The target is a MoaD/ThiS family protein from a Chloroflexota bacterium.

Target sequence: MVKLILREKEYEVKPGMTLLSALQKISVIPESVIATRDGEMILDDEILKDGDVVKLIAVISGGDSFTTKDTKGH

Starting nanobody binder, numbered sequentially along the chain: QVQLVESGGGLVQPGGRLRLSCAASGFTSDIIIMQWYRQSPGTERELVAAIKVSIAYTDYGDSVKGRFTISRDNAKTTVYLEMNSLKPEDTATYYCSAKYSGNKYWGRGTQVTVSS

In silico complex, binder last:
Amino acid sequence: MVKLILREKEYEVKPGMTLLSALQKISVIPESVIATRDGEMILDDEILKDGDVVKLIAVISGGDSFTTKDTKGH
Amino acid sequence: QVQLVESGGGLVQPGGRLRLSCAASGFTSDIIIMQWYRQSPGTERELVAAIKVSIAYTDYGDSVKGRFTISRDNAKTTVYLEMNSLKPEDTATYYCSAKYSGNKYWGRGTQVTVSS
Repeated sequence: MVKLILREKEYEVKPGMTLLSALQKISVIPESVIATRDGEMILDDEILKDGDVVKLIAVISGGDSFTTKDTKGH
Repeated sequence: QVQLVESGGGLVQPGGRLRLSCAASGFTSDIIIMQWYRQSPGTERELVAAIKVSIAYTDYGDSVKGRFTISRDNAKTTVYLEMNSLKPEDTATYYCSAKYSGNKYWGRGTQVTVSS
């Protein structure tokens, strides 16, 4: 099996599929994450092999998710 | 044909700076990962810096973090490695690498020597 880890969640998919297919299967938007395997970034067309562990790092389109904007406690 | 051509290497004193360039051609999209590796004689290649070009997401090896910066030009065909506060330990052949369309490509390398 292949393991995909996003934050605290783990997903398992069968080996032999592309990263793109795996992300679609677990309902993760490919553009919303950076995928790494063994400390190296991988692209959507990477074939996943049995025993692979893929760490997914969420990315925020357009910069920071929310700025404080000098707010006093929000 | 995909080609990667490195430039900007040379001899520099400790504490100096250099800017490496990697000119990429033959790519038809910006869905690529560009990387800099380095290797000293008798050692394995070490990942120095990486950038996912489409979104400019960057990552660095621990030994260079804070001193080196990877970036791209607006046309997304050239990637740079700006090296500051250079140390003798940074002496190596620096290789540009790209992941694109299911393949990994390598340049020929450029030598960086940091010595008094």

Nothing is measured in a lab: every structure and every effect is a computed prediction.

With p.Gln35Asn, the binder is predicted to hold the target less firmly. Gln35, in CDR1, only grazes target Glu40, and the shorter Asn yields no reliable pose. So faint a contact does little to explain the loss, and the starting design stays.

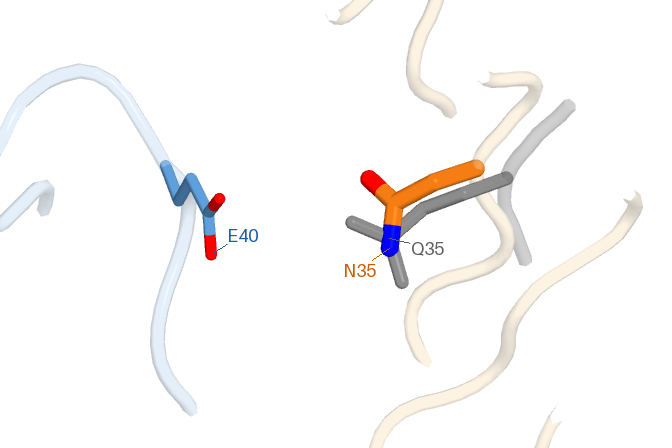
The p.Gln35Asn swap near target Glu40, with the old side chain gray, the new one orange and target residues blue. Each close-up shows one of several predicted models, with close polar atoms joined by dashes; the description keeps to bonds found in a majority of the models.

The CDR3 pair p.Ser101Arg/p.Gly102Arg raises predicted affinity. Arg101, like Ser101, just brushes target Asp45. Gly102 hydrogen-bonds to Asp45 through its own backbone, whereas Arg102 bonds to the backbone of Asp45 and packs against it and target Ile47. Long, positive side chains plausibly suit this acidic loop, though neither swap can be credited alone. Both are carried forward.

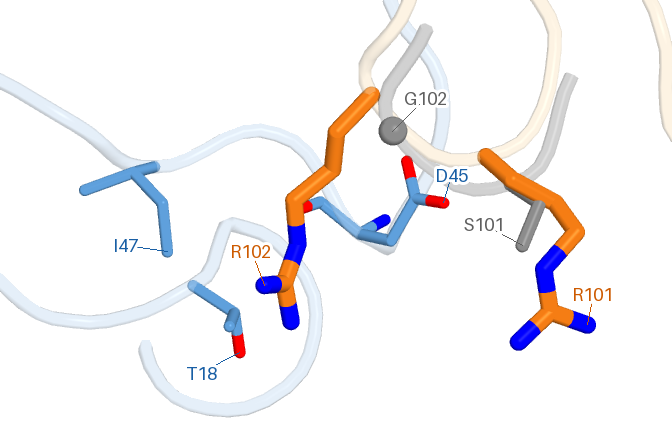
The p.Ser101Arg/p.Gly102Arg swaps with target Thr18, Asp45 and Ile47.

With p.Tyr57Leu, affinity will probably fall sharply. Tyr57, in CDR2, rests on target Ile34 and Met41, while the Leu mutant has no dependable pose. This hydrophobic patch may need a broad ring, and Tyr stays.

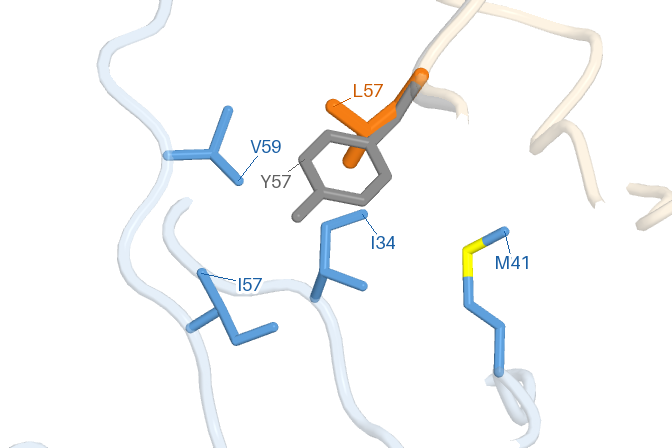
The p.Tyr57Leu swap laid onto the earlier pose, with target Ile34, Met41, Ile57 and Val59.

With p.Ile55Met, the binder is expected to bind more tightly. In CDR2, Ile55 scarcely reaches target Ile34, but Met55 packs against it, and binder Lys52 gains a contact with target Met41. A longer, unbranched chain probably settles more easily onto this nonpolar surface. The mutant becomes the best design so far.

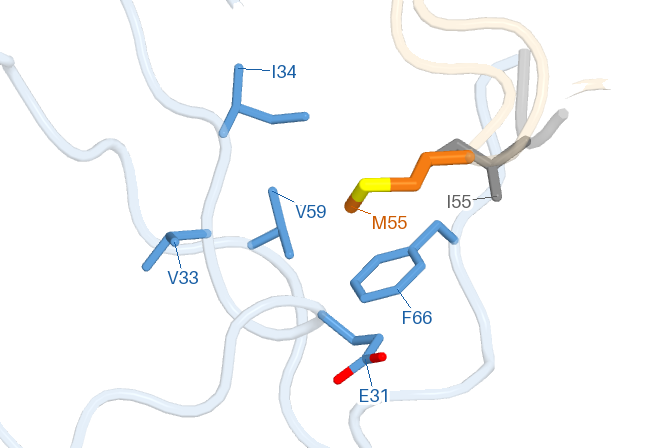
The p.Ile55Met swap, old binder laid onto the new pose, with target Glu31, Val33, Ile34, Val59 and Phe66.

With p.Tyr57Thr, the modelled hold on the target is far weaker. Tyr57 now covers target Ile34, Met41 and Val59, and the Thr mutant cannot be placed with confidence. Thr has a hydroxyl but is presumably too small to span the patch, so the swap is dropped.

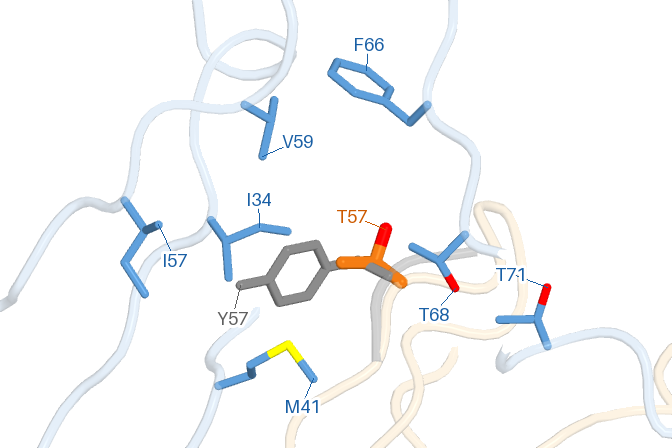
The p.Tyr57Thr swap laid onto the earlier pose, with target residues including Ile34, Met41 and Val59.

The p.Tyr57Phe swap lowers predicted affinity. Phe keeps the packing on target Ile34 and Met41 but loses Val59. The loss is milder than with Leu or Thr, suggesting that the ring does much of the work and the hydroxyl adds reach. Tyr is retained.

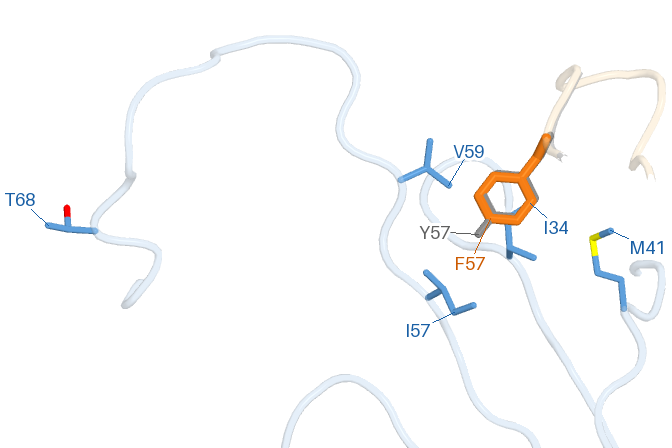
The p.Tyr57Phe swap with target Ile34, Met41, Ile57, Val59 and Thr68.

With p.Met55Leu, affinity will probably decrease. Where Met55 packs on target Ile34, Leu only skims Ile34 and Ser61. Binder Ile31 gains packing on target Leu43, but binder Lys52 loses target Met41. Like Ile, Leu seems too short or too branched here, and Met stays.

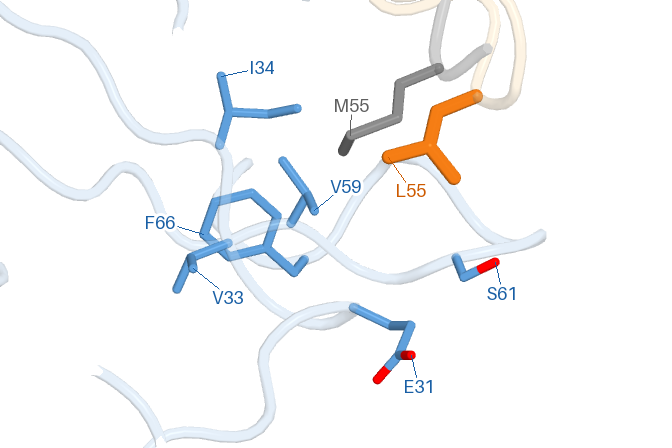
The p.Met55Leu swap with target residues including Ile34, Val59 and Ser61.

With p.Ile31Asn, tighter binding is expected. This CDR1 position trades a glancing contact with target Leu43 for a hydrogen bond to target Asp44, and binder Lys52 gains packing on target Ile34. A small amide likely suits the neighboring carboxylate better than a hydrocarbon does. This mutant is now the best design so far.

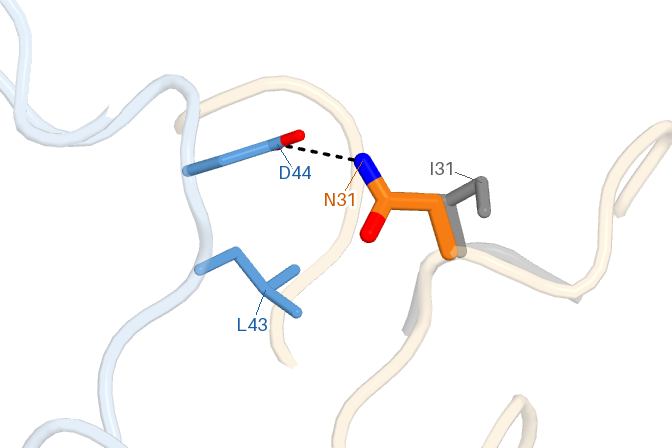
The p.Ile31Asn swap with target Leu43 and Asp44.

With p.Ile33Leu, the binder is predicted to grip far less firmly. Ile33, in CDR1, sits on target Met41, Ile42 and Leu43, and Leu misses Ile42. Binder Lys52 loses target Ile34 and Met41, while binder Lys99 exchanges its salt bridge with target Glu40 for one with Glu46 and comes close to the like-charged target Arg37. Moving one branch point apparently unsettles the wider interface, so Ile stays.

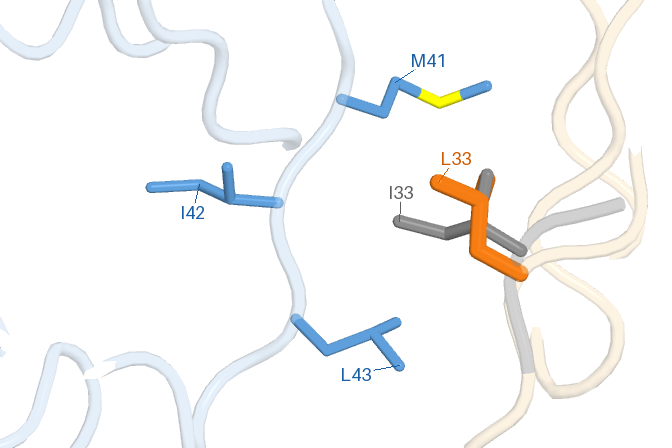
The p.Ile33Leu swap with target Met41, Ile42 and Leu43.

The p.Asn31Tyr swap greatly lowers predicted affinity. Tyr still hydrogen-bonds to target Asp44, and adds a bond to its backbone and packing on Leu43 and Asp44. These richer contacts do not explain the result, although the bulky ring may be hard to accommodate. Asn is kept.

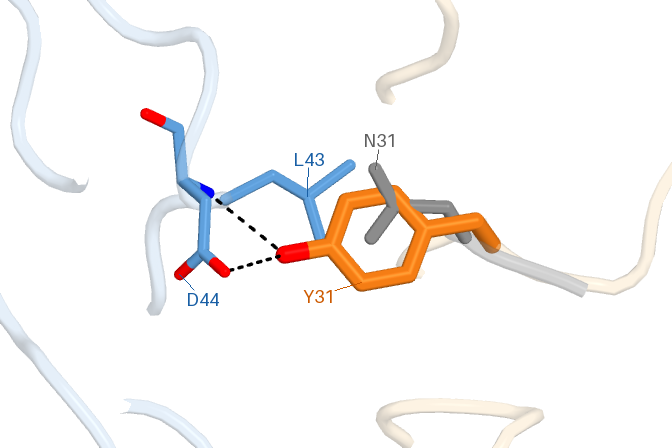
The p.Asn31Tyr swap with target Leu43 and Asp44.

With p.Ile51Val, affinity will probably stay about the same. Either side chain at this CDR2 position makes only marginal contact with target Met41, which may be why trimming it matters little, even though binder Met55 loses its packing on target Val59. The swap is not adopted.

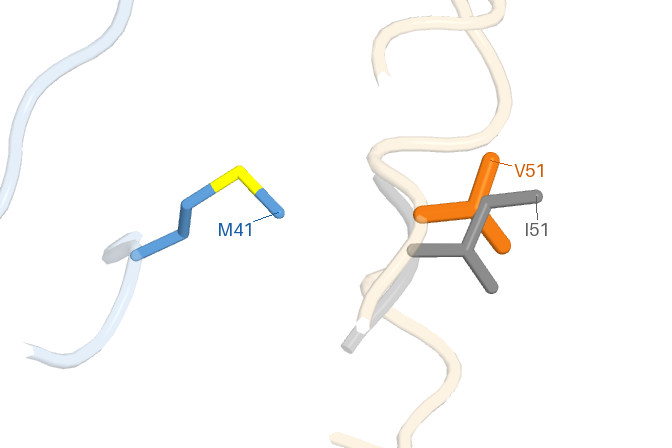
The p.Ile51Val swap with target Met41.

With p.Lys52Met, the binder is expected to bind much less tightly. Both Lys and Met at this CDR2 position pack on target Ile34 and Met41, so the contacts leave the drop unexplained. The positive charge may help against an acidic target even without a salt bridge. Lys stays.

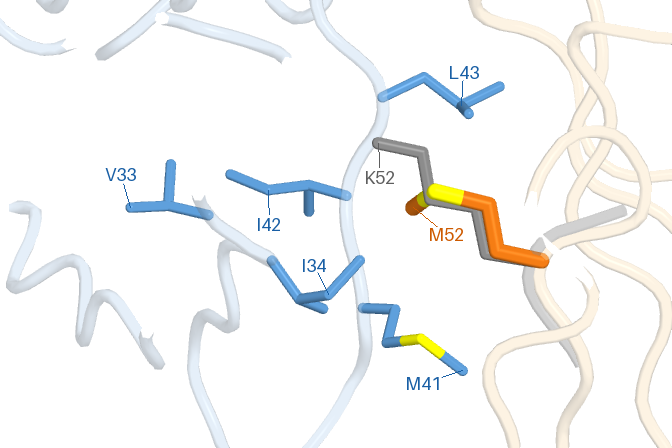
The p.Lys52Met swap with target Val33, Ile34, Met41, Ile42 and Leu43.

With p.Ile33Phe, the predicted hold is much weaker. Ile33 fits against target Met41, Ile42 and Leu43, whereas Phe gives no trustworthy pose. Together with the Leu result, this suggests that shape matters here beyond hydrophobicity, and the swap is discarded.

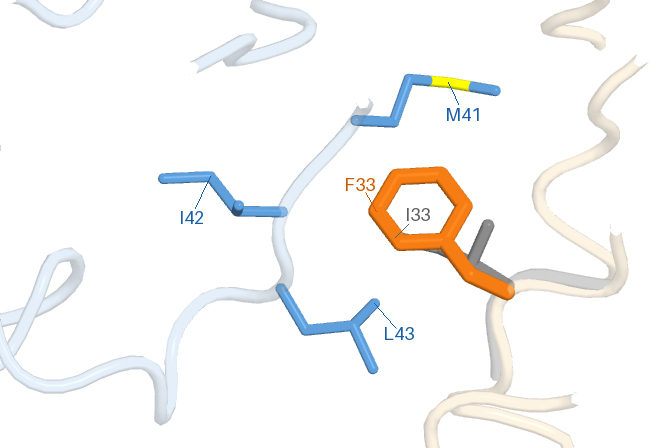
The p.Ile33Phe swap laid onto the earlier pose, with target Met41, Ile42 and Leu43.

The pair p.Asn31Pro/p.Arg102Lys sharply lowers predicted affinity. Pro31 packs on target Leu43 but cannot donate the hydrogen bond that Asn makes to Asp44. Lys102 still packs on target Asp45, but bonds to it through its own backbone, whereas Arg102 bonds to the target's backbone. Binder Lys52 also loses target Met41. Either swap could be responsible, and neither is kept.

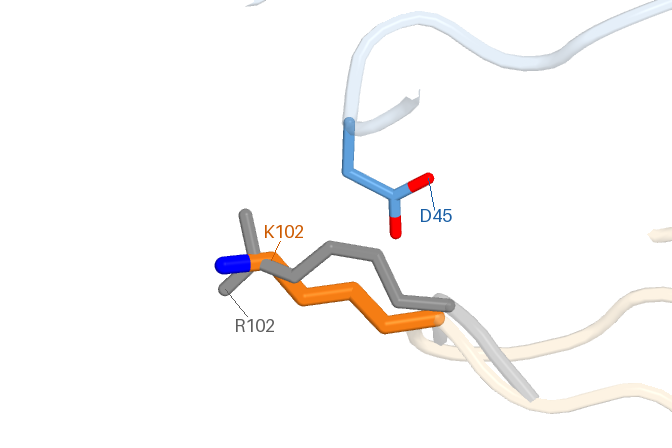
The p.Arg102Lys swap, old binder laid onto the new pose, with target Asp45.

With p.Tyr57Asp, affinity will probably drop steeply. The mutant has no credible pose, in contrast to the packing of Tyr57 on target Ile34, Met41 and Val59. Asp lacks the ring and would bring a charge to a nonpolar patch, both likely drawbacks. Tyr remains.

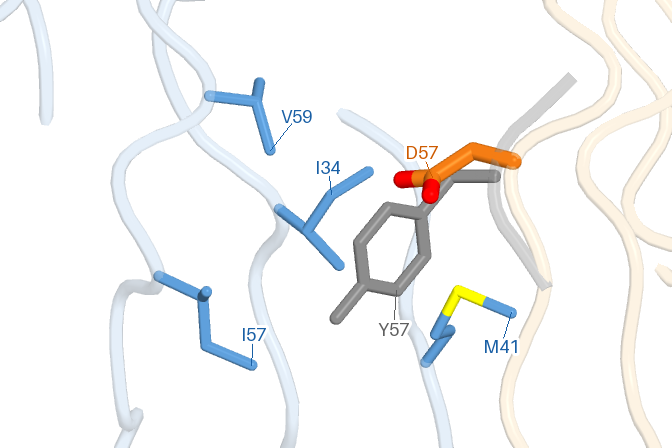
The p.Tyr57Asp swap laid onto the earlier pose, with target Ile34, Met41, Ile57 and Val59.

With p.Lys52Leu, the binder is expected to bind less tightly. Packing on target Ile34 and Met41 fades to light touches on these and Leu43. Leu, like Met, removes the charge, a possible shared cause, but the contacts do not show why Leu costs less. Lys is retained.

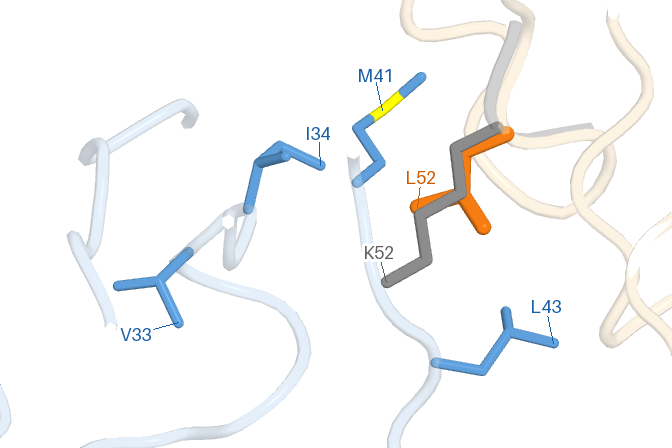
The p.Lys52Leu swap with target Val33, Ile34, Met41 and Leu43.

The best design overall carries p.Ile31Asn/p.Ile55Met/p.Ser101Arg/p.Gly102Arg. It is predicted to bind far better than the start, and its interface is modelled with confidence.

Final sequence: QVQLVESGGGLVQPGGRLRLSCAASGFTSDNIIMQWYRQSPGTERELVAAIKVSMAYTDYGDSVKGRFTISRDNAKTTVYLEMNSLKPEDTATYYCSAKYRRNKYWGRGTQVTVSS

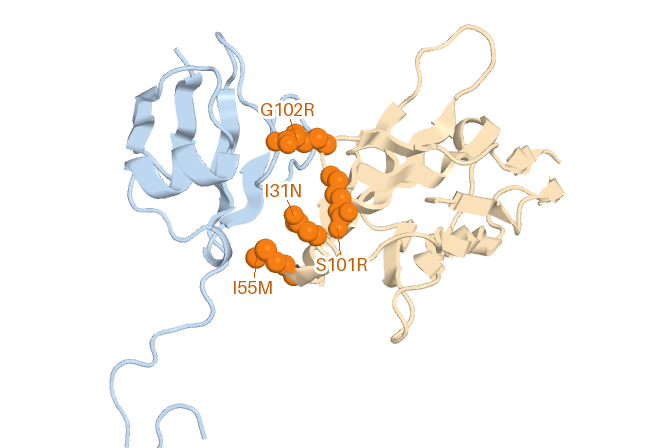
The final complex, with the target pale blue, the binder pale orange and the side chains that differ from the start as orange spheres.

The predictions favor a binder that closely fits the target's hydrophobic residues and meets its acidic loop with polar or positive groups. Target Ile34, Met41 and Val59 are best covered by a tyrosine ring at binder position 57, flanked by a flexible Met55 and a long, charged Lys52. Target Met41, Ile42 and Leu43 favor the particular shape of binder Ile33. Target Asp44 suits a small hydrogen-bond donor, binder Asn31, and target Asp45 suits the binder's Arg101 and Arg102 pair, with Arg102 making most of the contact. Target Glu40 forms salt bridges with binder Lys99 and Lys104, a hydrogen bond with framework Tyr37 and packing with framework Leu47, although none of these positions is varied.

On the binder, the predictions argue against nonaromatic residues at 57, branched ones at 55, uncharged replacements at 52, Leu or Phe at 33, a bulky ring at 31 and shortening Gln35. Extra contacts alone do not ensure a better predicted fit.